Engineer: The target is a cytochrome b5 heme-binding domain-containing protein from Oppiidae mites, and the binder is a nanobody directed at a mostly helical site on it.

Target sequence: MSNNKSAKSYTIDEVAKHKTKDSLWIIISGEVFDVTKFVAKHPGGCDPIMNFAGKDATNAFVGTHSDNADKLKTQYKIGVIKKP

Starting nanobody: DVQLVESGGGLVNPGGSLRLSCAASGRIPSYYITGWFRQAPGKEREFVVAILSDGITLDAVSLEGRFTISRDNAKNTVYLQINSLRPEDTAVYYCASFSFYSFLLGGGGLPGAYWGQGTLVTVSS

Analyst: Every structure and outcome here is a computed prediction, with no binding measurement behind it. Numbering is sequential along each chain, not by an antibody scheme. The site combines hydrophobic target residues, including Phe38, Pro48, Phe52, Phe61 and Leu72, with polar ones such as Asn51 and Asn59. The nanobody meets it mainly through CDR3 and CDR2.

Engineer: Trial 1 is Leu105→Thr in CDR3, where the leucine rests against target Asn68, Lys71 and Leu72. What happens?

Analyst: It ranks far lower than the start, which remains the working design. No reliable pose emerges. Threonine may be too short and polar to cover that surface.

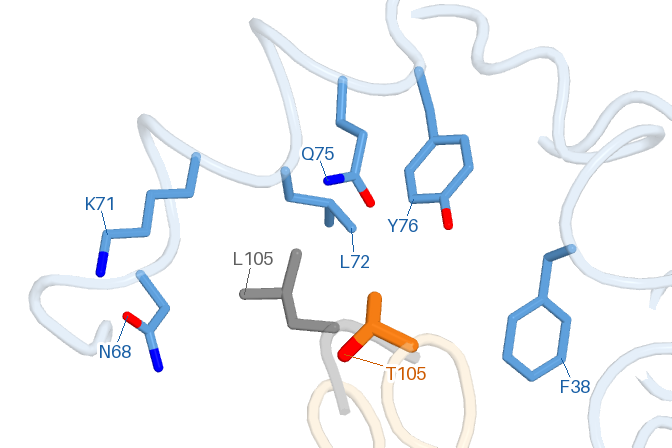
Leu105→Thr overlaid on the earlier pose near target Lys71 and Leu72, with the old side chain gray, the new one orange and target residues blue. Here and below, any dashes link polar atoms that lie close in one sampled model; the text goes by what most predictions agree on, which may be fewer bonds.

Engineer: What about Leu104→His? This CDR3 leucine lies among target Val35, Phe38, Phe61 and Leu72.

Analyst: The variant is a much poorer predicted binder and cannot be placed with confidence. A polar ring probably suits those hydrophobic neighbors badly.

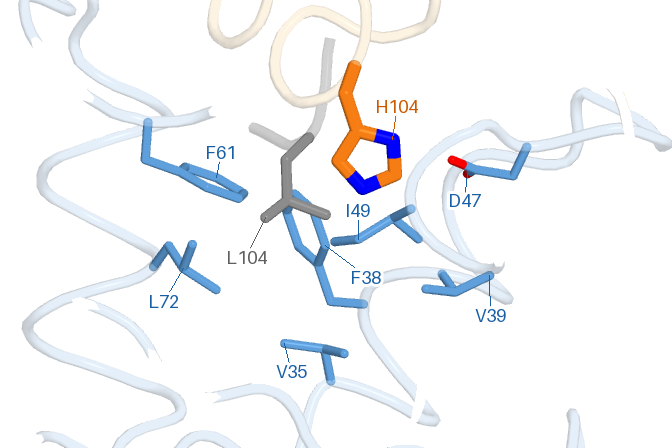
Leu104→His with target Val35, Phe38, Phe61 and Leu72.

Engineer: Trial 3 pairs Leu58→Ser with Leu105→Gln. Leu58, in CDR2, touches target Asn51 and Phe52, while Leu105 meets the target helix around Leu72.

Analyst: The pair underperforms badly in silico, leaving the pose uncertain. A polar residue at 105 may again be responsible, but this trial cannot separate the substitutions.

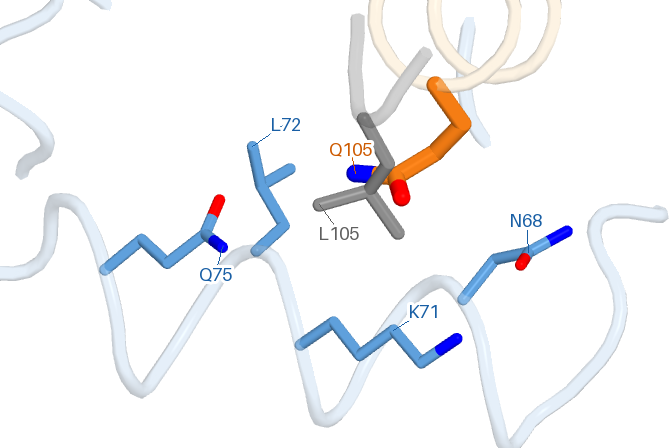
Leu105→Gln with target Asn68, Lys71 and Leu72.

Engineer: And Leu105→His, against that same helix, with Gly107→Met? The glycine makes a backbone hydrogen bond to target His42.

Analyst: That is computed to be highly unfavorable, with no dependable pose. Losing leucine's packing or glycine's flexibility could each explain it.

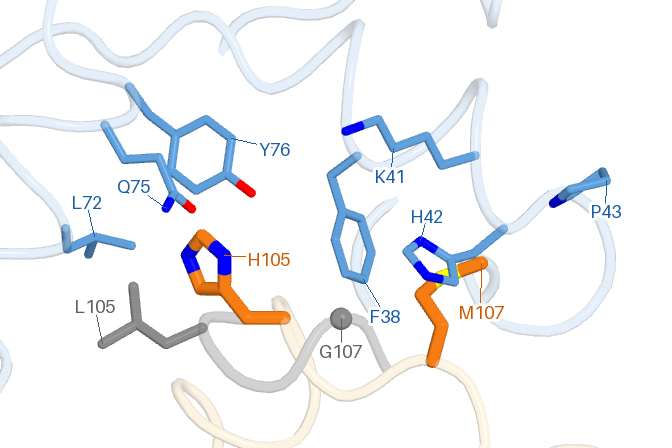
Leu105→His and Gly107→Met overlaid on the earlier pose near target His42 and Leu72.

Engineer: Trial 5 combines Asp59→Trp in CDR2 with Phe103→Leu in CDR3. Asp59 has a backbone hydrogen bond to target Asn51, and Phe103 contacts target Phe38 and Pro48.

Analyst: This is a better predicted binder and becomes the working design. Both new residues keep those contacts. Elsewhere, binder Tyr101 gains a hydrogen bond to the backbone of target Phe61, Leu104 reaches target Tyr76, and Leu52 loses target Asn59. The smaller leucine may let CDR3 settle more closely, though neither substitution can be credited alone.

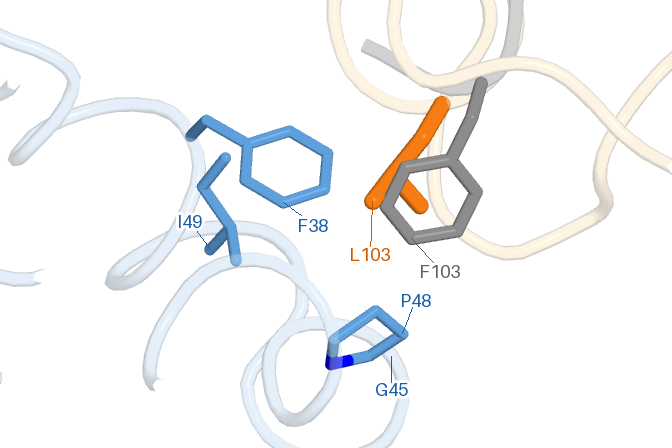
Phe103→Leu with target Phe38 and Pro48.

Engineer: How does Phe98→Trp fare? This CDR3 phenylalanine only grazes target Pro48.

Analyst: It ranks far below the working design, and its placement is unclear. So light a contact doesn't explain that, although the larger ring might disturb the loop's shape.

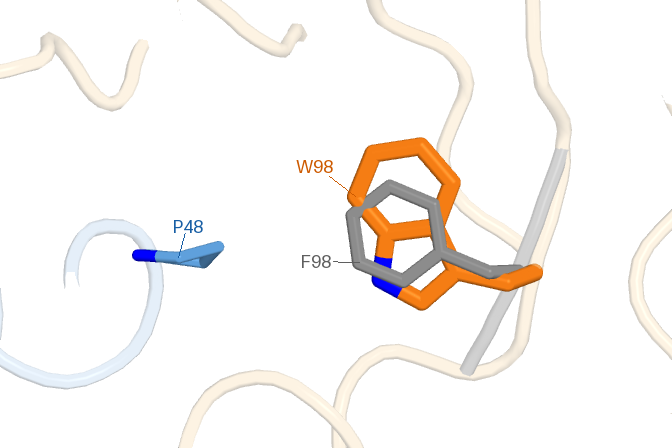
Phe98→Trp overlaid on the earlier pose beside target Pro48.

Engineer: Trial 7 is Leu52→Ala in CDR2, where leucine leans on target Ala60.

Analyst: It is expected to be a weaker binder, so leucine stays. Alanine holds no consistent contact with the target, presumably because a methyl group cannot span the gap.

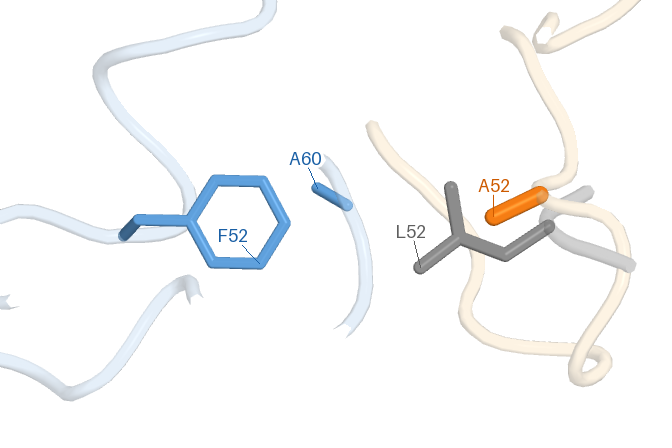
Leu52→Ala with target Phe52 and Ala60.

Engineer: What does Leu58→Ser do alone, replacing the leucine against target Asn51 and Phe52?

Analyst: It outperforms the working design in silico and is carried forward. Serine has no stable target contact itself. However, framework Phe37 now meets target Pro48, Leu52 regains target Asn59, and Trp59 trades its backbone bond to target Asn51 for a hydrogen bond to the backbone of target Pro48. Removing bulk may give Trp59 room to settle. This also points to Leu105→Gln as the problem in trial 3, although the background differed.

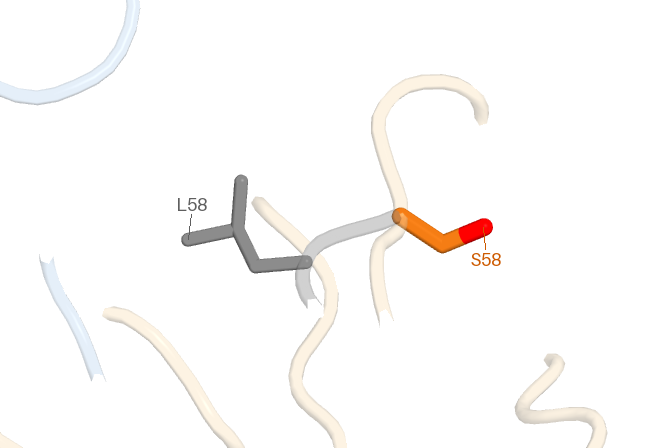
Leu58→Ser, with the previous binder overlaid on the new pose and no target residue near enough to draw.

Engineer: Trial 9 brings Phe100→Trp and Gly108→Glu, both in CDR3. Phe100 sits among target Pro48, Ile49, Phe52, Ala60 and Phe61, and Gly108 just brushes target Phe38 and His42.

Analyst: Together they are computed to be strongly unfavorable, and no convincing complex results. Tryptophan may overfill the pocket, or glutamate may disrupt the glycine-rich stretch.

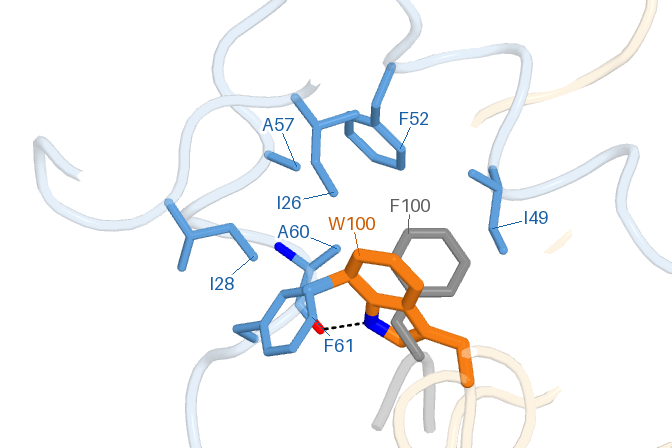
Phe100→Trp with target Ile49, Phe52 and Phe61.

Engineer: And Tyr101→Phe? This CDR3 tyrosine hydrogen-bonds to the backbone of target Phe61 and contacts that residue, Asn68, Ala69 and Leu72.

Analyst: It is a far poorer predicted binder, without a trustworthy pose. Only the hydroxyl is removed, which suggests that its hydrogen bond helps anchor the loop.

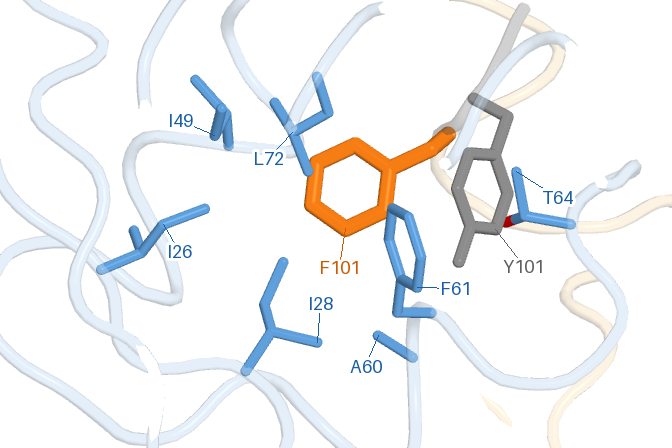
Tyr101→Phe with target Phe61, Thr64 and Leu72.

Engineer: Trial 11 joins Leu52→Phe to Gly108→Asn. Leu52 contacts target Asn59 and Ala60, and Gly108 skims target Phe38 and His42.

Analyst: The variant ranks much lower, and its position is unresolved. The ring could be too bulky, or position 108 may need glycine.

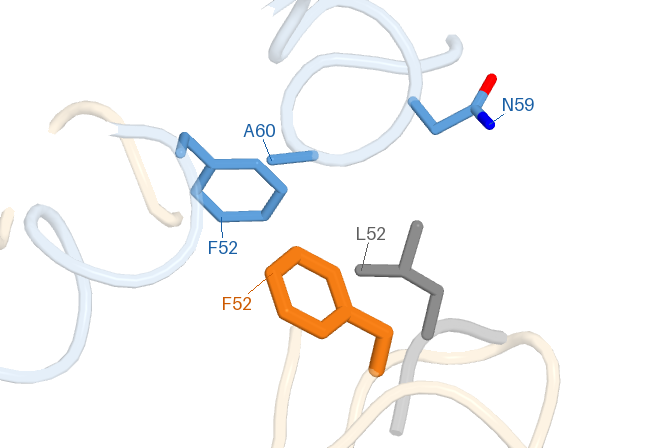
Leu52→Phe with target Phe52, Asn59 and Ala60.

Engineer: What about Leu103→Lys, where the leucine lies against target Phe38?

Analyst: A much weaker binder is expected, with no reliable pose. Phenylalanine and leucine both fit here, so the likely cost is placing a charge on a hydrophobic surface.

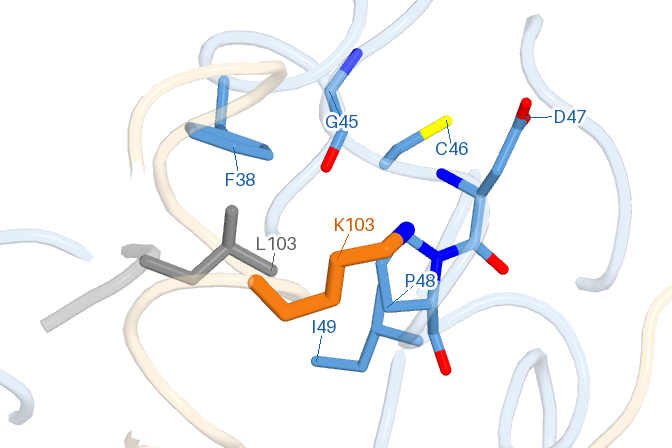
Leu103→Lys overlaid on the earlier pose near target Phe38 and Pro48.

Engineer: Trial 13 combines Leu52→Ala, facing target Asn59 and Ala60, with Leu105→Val, facing target Asn68, Lys71 and Leu72.

Analyst: It underperforms severely in silico and cannot be confidently positioned. Alanine was already unfavorable alone, and valine, though hydrophobic, may lack leucine's reach.

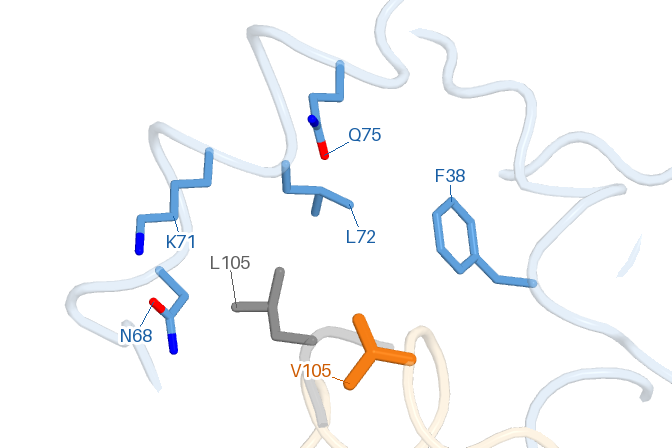
Leu105→Val with target Asn68, Lys71 and Leu72.

Engineer: How about Tyr31→Val with Gly107→Lys? Tyr31, in CDR1, touches target Gly63, and Gly107 has its backbone bond to target His42.

Analyst: This ranks far lower, with the binding mode uncertain. Either the lost ring or a stiffer, charged CDR3 could be responsible.

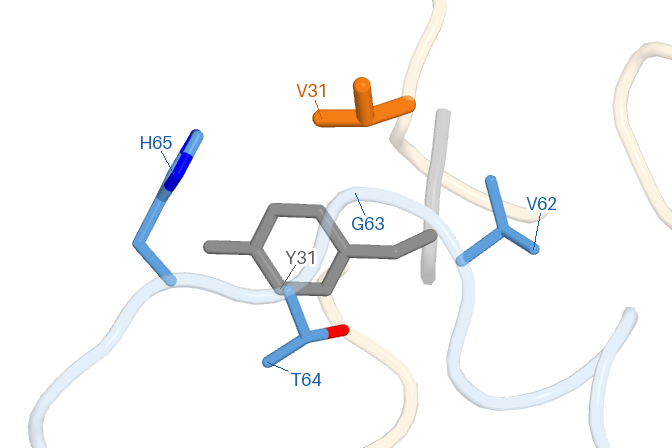
Tyr31→Val with target Val62, Gly63 and Thr64.

Engineer: Trial 15 is Trp59→Leu with Leu104→Phe. Trp59 bonds to the backbone of target Pro48 and covers Asn51 and Phe52. Leu104 contacts target Val35, Phe38, Ile49, Phe61 and Leu72, with a backbone hydrogen bond to Tyr76.

Analyst: The result is a much poorer predicted binder, and the pose shifts. Leu59 keeps the packing but loses the hydrogen bond. Phe104 stays in the hydrophobic cluster but leaves target Phe61, and touches Tyr76 without the bond. Binder Phe37 and Phe98 lose target Pro48, and framework Phe47 loses target Asp47. Either substitution might have tilted the nanobody off these contacts.

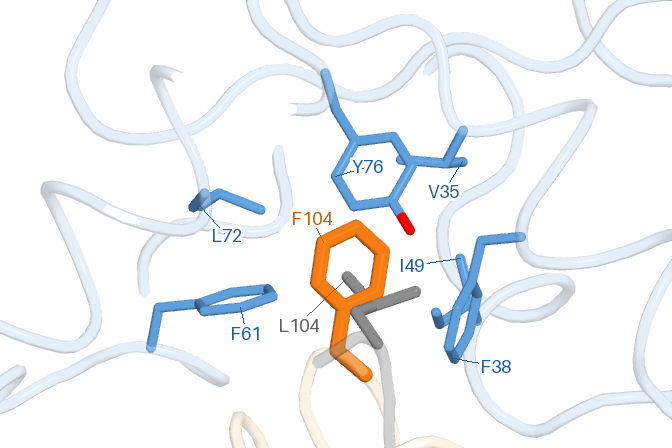
Leu104→Phe with target Val35, Phe38, Phe61 and Tyr76.

Engineer: And Tyr101→Lys with Leu103→Trp? The tyrosine bonds to target Phe61's backbone and lies along the Leu72 helix, while the leucine meets target Phe38.

Analyst: They are computed to be very unfavorable, yielding no credible pose. Losing the tyrosine could suffice, as trial 10 suggests, and tryptophan may add crowding.

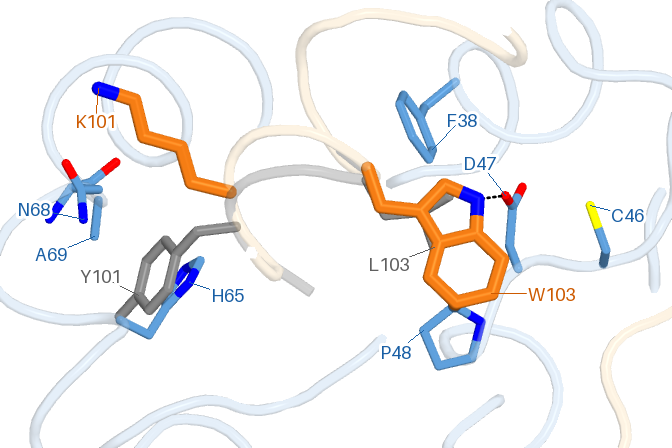
Tyr101→Lys and Leu103→Trp with target Phe38, Pro48, Asn68 and Ala69.

Engineer: Trial 17 is Leu105→Ile, at the contact with target Asn68, Lys71 and Leu72.

Analyst: It is expected to be a far weaker binder. Isoleucine keeps target Lys71 and Leu72 but loses Asn68, and binder Tyr101 loses its hydrogen bond to target Phe61. Branching nearer the backbone may shift the loop, so shape seems to matter here as well as hydrophobicity.

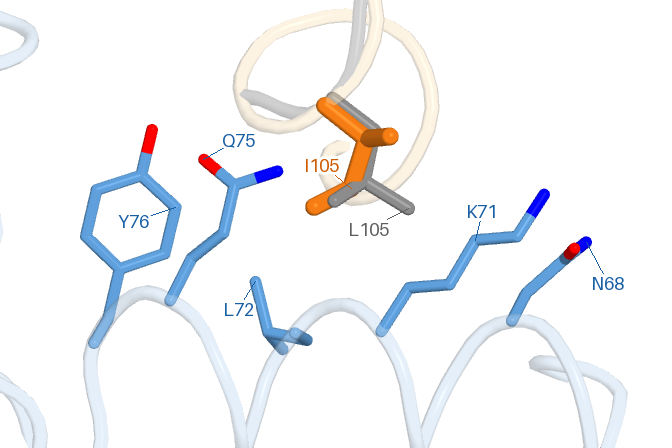
Leu105→Ile with target Asn68, Lys71 and Leu72.

Engineer: Which design is best overall?

Analyst: The one from trial 8, carrying Leu58→Ser, Asp59→Trp and Phe103→Leu. It ranks far higher than the start, and its interface is predicted with moderate confidence.

Its sequence: DVQLVESGGGLVNPGGSLRLSCAASGRIPSYYITGWFRQAPGKEREFVVAILSDGITSWAVSLEGRFTISRDNAKNTVYLQINSLRPEDTAVYYCASFSFYSLLLGGGGLPGAYWGQGTLVTVSS

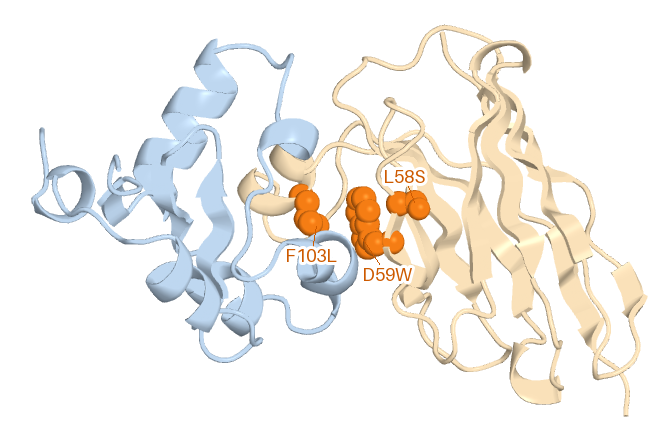
The final complex, with the target pale blue, the binder pale orange and the side chains that differ from the start as orange spheres.

Engineer: So what does this target want from a binder?

Analyst: The predictions favor a closely fitted, hydrophobic CDR3. That means Phe100 in its pocket, Tyr101 with its hydroxyl, a nonpolar residue such as leucine at 103, and leucines at 104 and 105. In CDR2 they favor leucine's reach at 52 and a small serine at 58 beside Trp59, while framework Phe37 and Phe47 cover target Pro48. They also lean toward keeping binder Tyr31, Gly107 and Gly108, although these, like position 59, change only in pairs. They argue against polar or charged side chains at binder positions 103 to 105, a larger ring at 98 and possibly at 100 or 104, and even isoleucine in place of Leu105.